The binder covered a largely β-strand surface on the VWFD domain of human Sushi domain-containing protein 2, where aromatic and methionine side chains lay among polar and charged ones. Two binder helices made most of the contacts. All structures and binding changes here were computed by a model, not measured.

Target sequence: RLASAFGDPHFVTFDGTNFTFNGRGEYVLLEAALTDLRVQARAQPGTMSNGTETRGTGLTAVAVQEGNSDVVEVRLANRTGGLEVLLNQEVLSFTEQSWMDLKGMFLSVAAGDRVSIMLASGAGLEVSVQGPFLSVSVLLPEKFLTHTHGLLGTLNNDPTDDFTLHSGRVLPPGTSPQELFLFGANWTVHNASSL

Starting binder: GKRRRGRRRKLRIIEEEDGDYRAVWEEVEEEYTDEDDDREFQDNFRKLKAMSAKIRASGGDAKARLQKDIEGAFRARFDEYKEIYKAEQQ

Structure prediction before any mutation:
């Protein structure tokens, strides 16, 4: 199954629900208890040439950990362009090789602007540069069916419950800005849960 | 899970005469279940981890070959799921 987040930012859930949520902060894209998989993203406004913030936001970083794996963050590299990869909060160098054998995962970099992660569970993460922001794709094997929560929805072949809050409450079907903002804000990462 | 029939990429690890490994991808048309897919992935992941550990103690050309094999494994996996996703949307 495939879900994605890209642009300003636009989300496509595992069950195919499309929505936009212009949050500012860090958010849970995916939690899956089956393998203790956690994927978080940072959303920030862009900066215009006059130094003011844009009105919309986009993804600038994504972090992943599964069980006791290493913690990997992929973020925009402000000084050099492209992507920067952090392993347990330390920047990795890819000058000598374009891949890393990490605890619980493999990581590969293509052309400095696309990072692919293959997790021990069979889950996959692909991060690329898209304009001033990141594009993120998450791939889940079928064993994750009924096991996901977060902004990327509940993988259960039923898009009507994709707006499930952290508490387990399901927001009614609809696209009102207030309901989407409530859903998005509900999945905010706080300092104690940050990867 | 449900049986599927489709094109699959199978990873085959070949041990070379110098103790190094080479990964070969083969495409086959076959029936498979989700459990078959997961088992094949777990086997491949384990093989790549073992190969990486041996080659990490080496150097030079062994690292370059492993990089190619790891990139091949990523590409095959992402391409496979993207194709399944596209087929299920039709």
């Amino acid at each position: 199954r495939l879900a994605s987040a890209f642009g300003d930012p636009h989300f496509v859930t595992f069950d195919g629900t499309n929505f936009t949520f212009n949050g500012r902060g860090e958010y849970v894209l995916l939690e899956a208890a089956l393998t203790d998989l956690r994927v978080q993203a940072r959303a920030q406004p862009g900066t215009m040439s006059n130094g003011t913030e844009t009105r919309g936001t986009g993804l600038t970083a994504v972090a992943v950990q599964e069980g006791n794996s290493d913690v990997v963050e992929v973020r925009l590299a402000n000084r050099t362009g492209g992507l920067e990869v952090l392993l347990n909060q330390e920047v990795l160098s890819f000058t000598e090789q374009s891949w890393m054998d990490l605890k619980g995962m493999f990581l590969s970099v293509a052309a400095g602007d696309r990072v692919s992660i293959m997790l021990a569970s069979g889950a996959g993460l692909e991060v690329s540069v898209q304009g001033p922001f990141l594009s993120v794709s998450v791939l889940l094997p079928e064993k994750f069916l009924t096991h996901t929560h977060g902004l990327l929805g509940t993988l259960n072949n039923d898009p009507t419950d994709d707006f499930t809050l952290h508490s387990g409450r399901v927001l009614p079907p609809g696209t009102s800005p207030q309901e989407l903002f409530l859903f998005g804000a509900n999945w905010t990462v706080h300092n104690a849960s940050s990867l | 899970g449900k049986r599927r029939r489709g094109r699959r990429r199978k990873l085959r690890i070949i041990e070379e005469e110098d103790g190094d490994y080479r990964a070969v991808w083969e495409e086959v048309e076959e029936e498979y279940t989700d459990e078959d897919d997961d088992r094949e992935f777990q086997d491949n992941f384990r093989k790549l981890k073992a190969m990486s550990a041996k080659i990490r103690a080496s150097g030079g050309d062994a690292k370059a070959r492993l990089q190619k094999d790891i990139e091949g494994a990523f590409r095959a996996r992402f391409d496979e799921y993207k194709e399944i996703y596209k087929a299920e949307q039709q």

Each candidate carried replacements in the working design, meaning the best binder up to that point.

## Candidate 1

Glu16 to Asp with Tyr81 to Gln ranked about the same, so the start remained the working design. Position 16 lay outside the interface. On the second helix, Tyr81 had rested on the target's Leu139 and Pro141; glutamine kept the leucine contact and hydrogen-bonded to the backbone of target Arg1, perhaps an even trade.

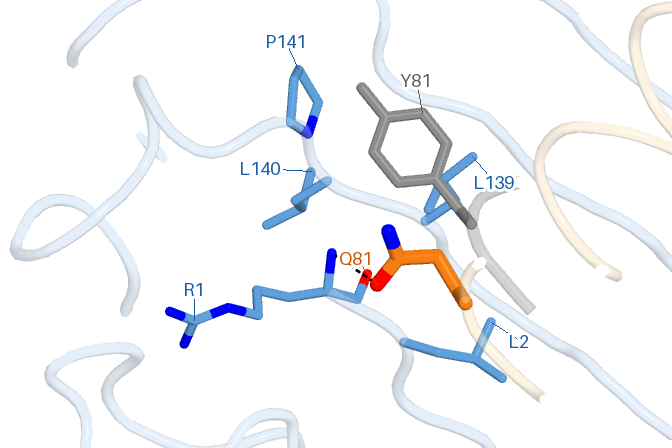
Tyr81 to Gln near target Arg1, Leu139 and Pro141, with the old side chain gray, the new one orange and target residues blue. Throughout, dashed lines are the polar contacts of just the one model drawn; the discussion ignores those that don't recur across predictions.

## Candidate 2

Phe45 to Leu, Lys49 to Trp, Phe74 to Ser and Arg77 to His were together predicted to diminish binding. Phe45 had spanned a patch including target Met105, Phe106 and Met118, whereas leucine reached only Met118. Trp49 lacked lysine's salt bridge to target Asp101, Ser74 made just a hydrogen bond to target Ser108, and His77 hardly reached the surface. No single loss could be blamed.

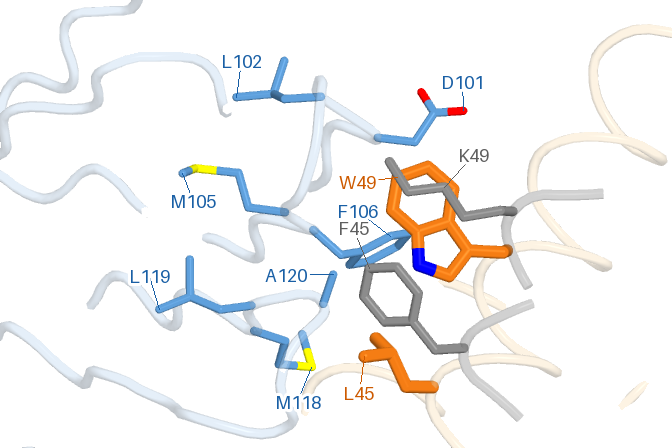
Lys49 to Trp and Phe45 to Leu beside target Asp101, Met105, Phe106 and Met118.

## Candidate 3

Phe41 to Tyr, Tyr81 to Trp and Glu88 to Leu were predicted to be tolerated, without displacing the working design. Tyr41 preserved the ring's contacts with target Met118 and Gly122 and added a hydrogen bond to the backbone of target Leu119. Trp81 lay against target Arg1 and Leu139, while position 88 gave up its salt bridge to that arginine.

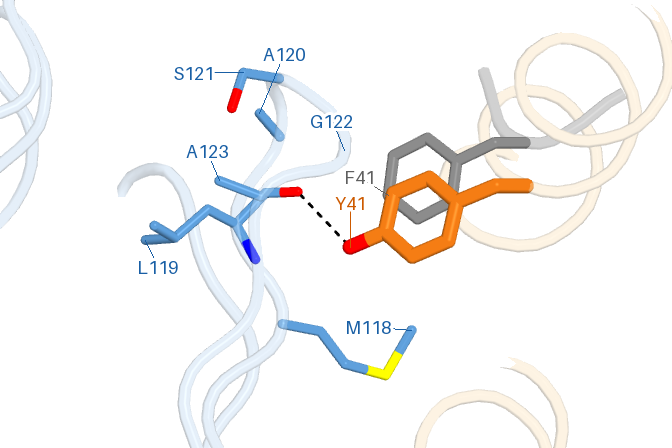
Phe41 to Tyr with target Met118, Leu119 and Gly122.

## Candidate 4

The combination of Glu16 to Asp, Thr33 to Asp, Arg56 to Asn and Phe74 to Val ranked worse. Neither aspartate engaged the target, and valine retained most of the ring's partners. A plausible cause was Asn56, too short and uncharged to continue arginine's salt bridge with target Asp101.

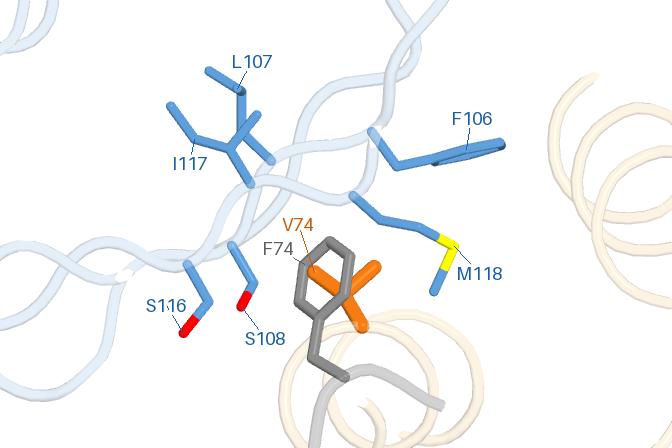
Phe74 to Val among target Phe106, Ser108, Ser116 and Met118.

## Candidate 5

With Gln42 to Ala and Lys49 to Asn, the binder was predicted to bind far more weakly. It could not be placed reliably, so its new contacts were unknown. Gln42 had hydrogen-bonded to the backbone of target Ala120, and Lys49 had held target Asp101 and the backbones of Leu102 and Met105. Removing both may have unmoored the first helix.

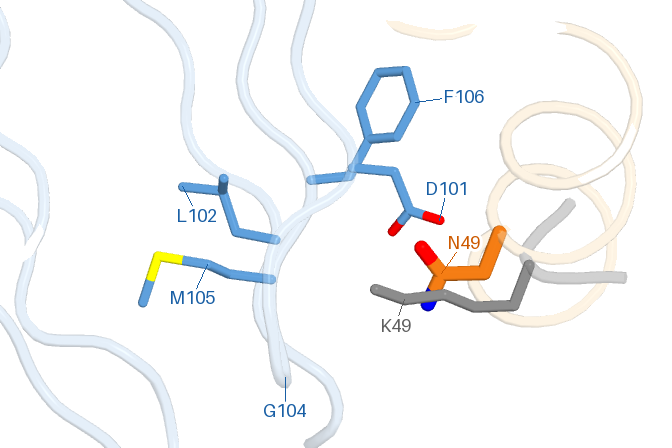
Lys49 to Asn near target Asp101, Leu102 and Met105.

## Candidate 6

Arg56 to Lys, Lys63 to Gln and Glu88 to Tyr were predicted to be damaging as a set. Gln63 gained contact with target Trp99, and Tyr88 exchanged a salt bridge for packing against target Arg1, Asp15 and Asn157. Lys56, however, only grazed target Asp101, suggesting that positive charge without arginine's reach was insufficient.

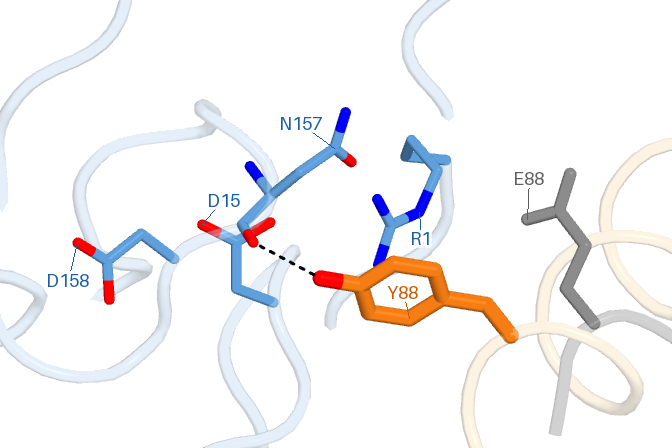
Glu88 to Tyr alongside target Arg1, Asp15 and Asn157.

## Candidate 7

Asp20 to Ser, Gln67 to Ile and Arg77 to Leu were predicted to boost binding greatly, and this became the working design. Gln67 had hydrogen-bonded to target Ser98 and touched Trp99. Isoleucine instead lay against target Gln97 and Trp99, with its own backbone hydrogen-bonding to the tryptophan. Ser20 made no lasting contact and Leu77 only brushed target Met118, losing arginine's hold on target Gly122. A hydrophobic partner for the indole was thus an attractive explanation, though never isolated.

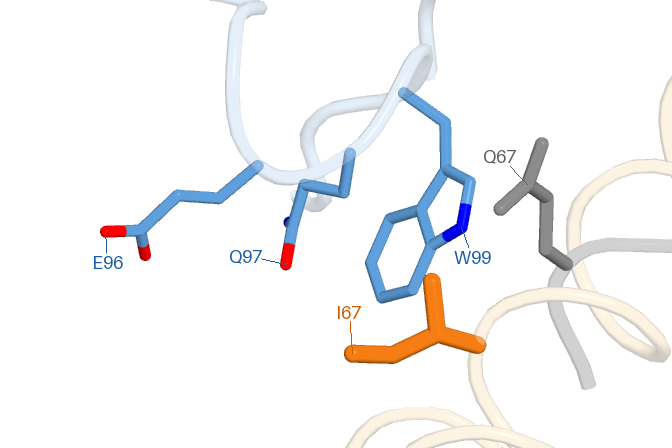
Gln67 to Ile near target Gln97 and Trp99, with the old binder overlaid on the new pose.

## Candidate 8

Gly1 to Ser, Ser52 to Ala, Tyr81 to Gln and Glu88 to Leu left the ranking essentially unchanged and were not kept. Ala52 still fitted against target Trp99, Asp101 and Phe106, so serine's hydrogen bond to the aspartate appeared dispensable. Leu88 bonded through its backbone to target Arg1, while positions 1 and 81 had no steady partners before or after.

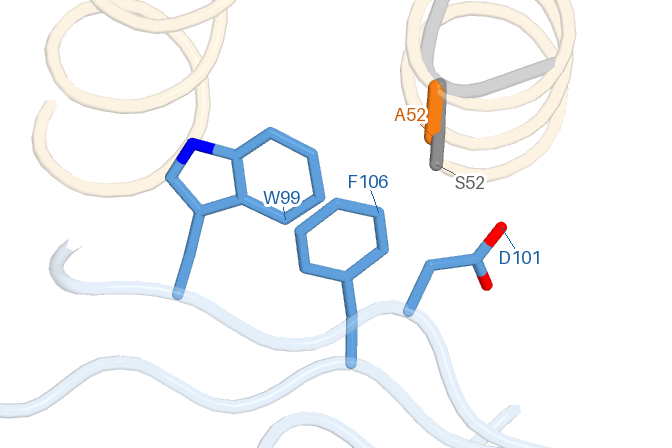
Ser52 to Ala facing target Trp99, Asp101 and Phe106.

## Candidate 9

Ile55 to Ser, Asp61 to Ala, Tyr81 to Gln and Glu88 to Leu ranked better and were carried forward. Leu88 leaned on target Glu142, where glutamate had placed like charges together, and Gln81 met target Met118. Yet both replacements had appeared in candidate 8 without a net gain, and positions 55 and 61 had little or no target contact. The benefit may have been indirect, since binder Arg56 regained its salt bridge to target Asp101.

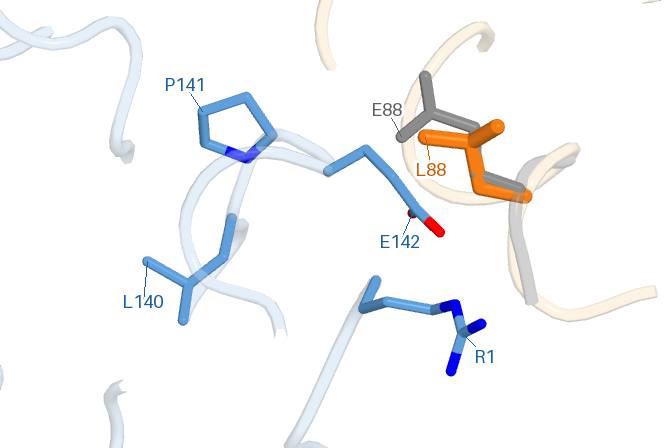
Glu88 to Leu next to target Arg1 and Glu142.

## Candidate 10

After Phe78 to Lys and Gln89 to Leu, the design was predicted to bind more weakly. Lys78 formed a salt bridge with target Glu126 but surrendered the ring's contacts with target Ile117, Leu125 and Leu139. Leu89 lost glutamine's grip on target Arg1 and Leu2. The new charge pair apparently could not cover those losses.

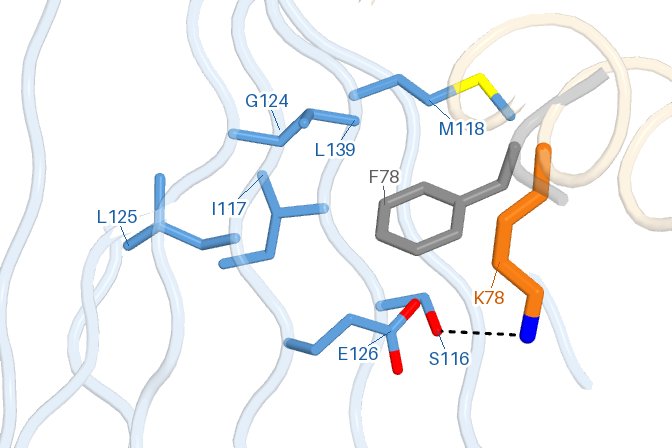
Phe78 to Lys amid target Met118, Leu125, Glu126 and Leu139.

## Candidate 11

Lys49 to His, Ser52 to Asn and Ile70 to Leu ranked far worse. The binder shifted, and although His49 and Asn52 hydrogen-bonded to target Asp101, the salt bridges from binder positions 49 and 56 disappeared. Positions 52 and 70 also came off target Trp99. Asparagine may have been too bulky for a spot that accepted serine and alanine.

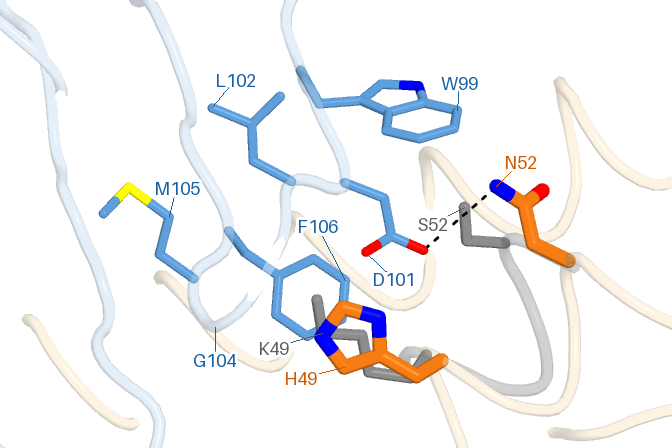
Lys49 to His and Ser52 to Asn around target Trp99, Asp101 and Phe106.

## Candidate 12

Leu48 to Tyr plus Phe78 to Tyr was predicted to diminish binding sharply. The local contacts offered little explanation: Tyr48 still touched target Phe106, and Tyr78 kept most of its neighbors while hydrogen-bonding to the backbone of target Leu125. Binder Phe45 and Lys49 each lost some contact, possibly through crowding by the new ring at 48.

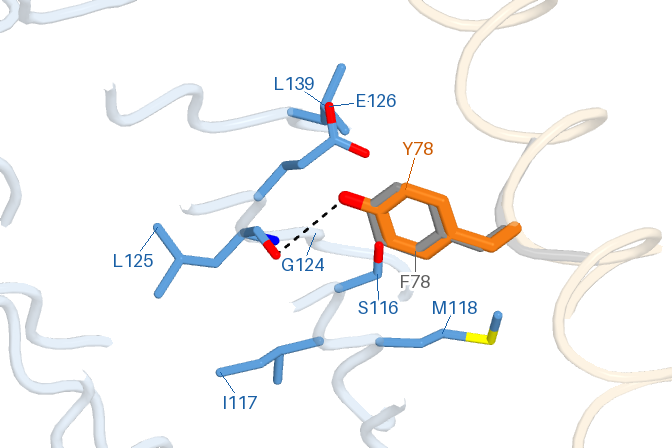
Phe78 to Tyr with target Met118, Leu125 and Glu126.

## Candidate 13

Changing Phe41 to Met and Gln42 to Thr gave a design that ranked worse. Methionine merely skimmed target Gly122, where the ring had covered both that residue and Met118. The shorter threonine no longer reached the backbone of target Ala120. Either loss could have loosened this end of the first helix.

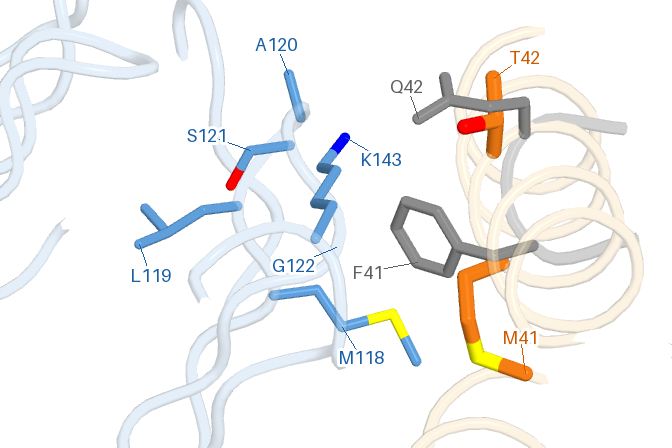
Phe41 to Met and Gln42 to Thr by target Met118, Ala120 and Gly122.

## Candidate 14

Arg4 to Tyr, Ile70 to Thr and Phe74 to Ala were predicted to be tolerated, leaving the working design in place. Tyr4 scarcely met target Glu142, and Thr70, β-branched like isoleucine, stayed on target Trp99 and Phe106. Ala74 kept only target Phe106 from the ring's broad footprint, hinting that those extensive contacts were worth little overall.

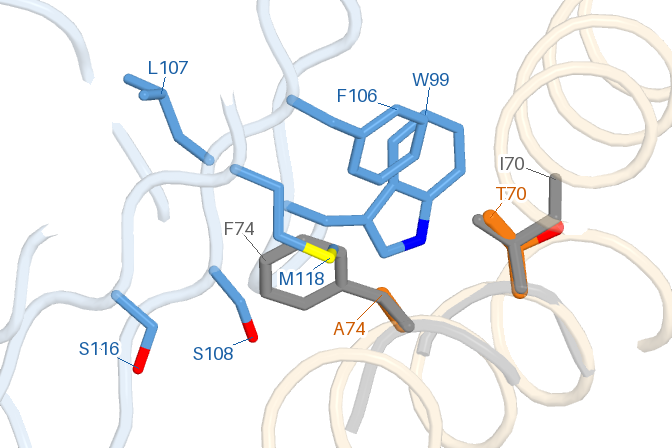
Phe74 to Ala and Ile70 to Thr opposite target Trp99, Phe106 and Met118.

## Candidate 15

The pair Ile70 to Leu and Gln89 to Trp was predicted to be damaging. Leu70 had the same partners as isoleucine, although its different branching may have fitted less well. Trp89 reached target Leu155 and Asn157 but abandoned glutamine's hydrogen bond to the backbone of target Leu2, a loss shared with candidate 10.

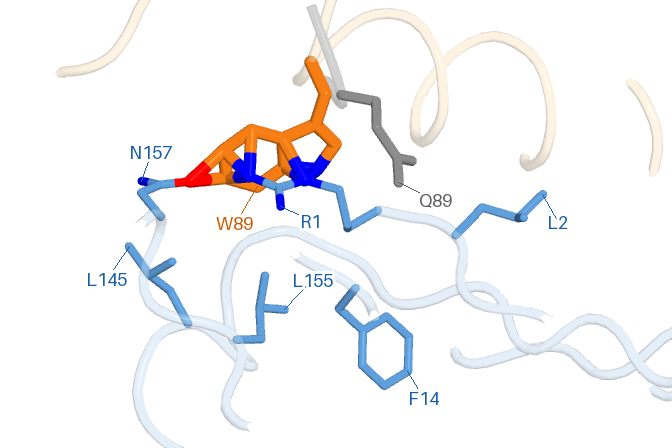
Gln89 to Trp near target Arg1, Leu2, Leu155 and Asn157.

## Candidate 16

With Asp37 to Leu and Phe74 to Ala, the binder was predicted to bind more tightly and became the working design. Ala74 again touched only target Phe106, while binder Glu71, Arg75 and Leu77 gained contacts with target Ser98, Val109 and Met118, respectively. Removing the ring may have let the helix settle. However, smaller residues at 74 had brought no net gain in other combinations, so Leu37 might have contributed despite lacking any steady target contact.

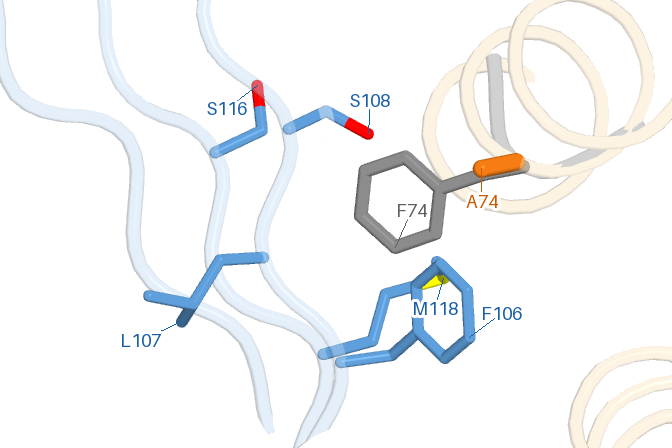
Phe74 to Ala beside target Phe106, Ser108 and Met118.

## Candidate 17

Phe41 to Leu, Phe45 to Asn, Ser52 to Asn and Ile70 to Met ranked far worse. No dependable binding arrangement emerged, leaving only the former contacts as clues. Making position 45 polar probably sacrificed its packing across target Met105, Phe106 and Met118, and Asn52 had also featured in the steep drop of candidate 11.

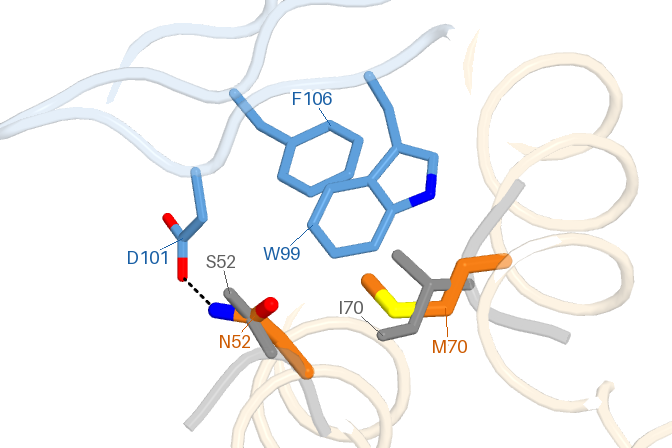
Ser52 to Asn and Ile70 to Met with target Trp99, Asp101 and Phe106.

## The resulting design

Candidate 16 was the best overall and ranked far better than the start. It combined Ser20, Ile67 and Leu77 from candidate 7 and Ser55, Ala61, Gln81 and Leu88 from candidate 9 with its own Leu37 and Ala74.

Final binder: GKRRRGRRRKLRIIEEEDGSYRAVWEEVEEEYTDEDLDREFQDNFRKLKAMSAKSRASGGAAKARLIKDIEGAARALFDEQKEIYKALQQ

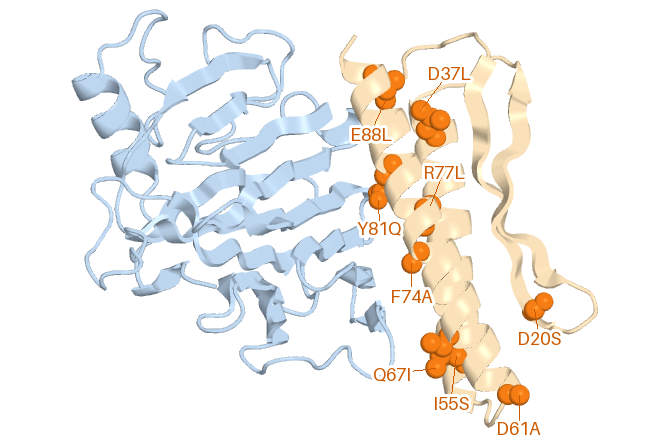
The final complex, with the target pale blue, the binder pale orange and side chains differing from the start as orange spheres.

Because replacements always came in groups, preferences at single positions remained inferences. On the first helix, the predictions favored aromatic rings at 41 and 45 over the target's Met118 to Gly122 stretch, Gln42 reaching its backbone, and the long, positive Lys49 and Arg56 around target Asp101, with a small residue at 52 between them. On the second, they favored isoleucine at 67 and a β-branched residue at 70 against target Trp99, Phe78 across target Ile117, Leu125 and Leu139, and Gln89 at the backbone of target Leu2. Alanine sufficed at 74, and positions 81 and 88 were comparatively forgiving.

The changes to avoid, as modelled, were breaking the salt bridges to target Asp101, removing the rings at 41 or 45, enlarging 48 or 52, and adding polarity at 78.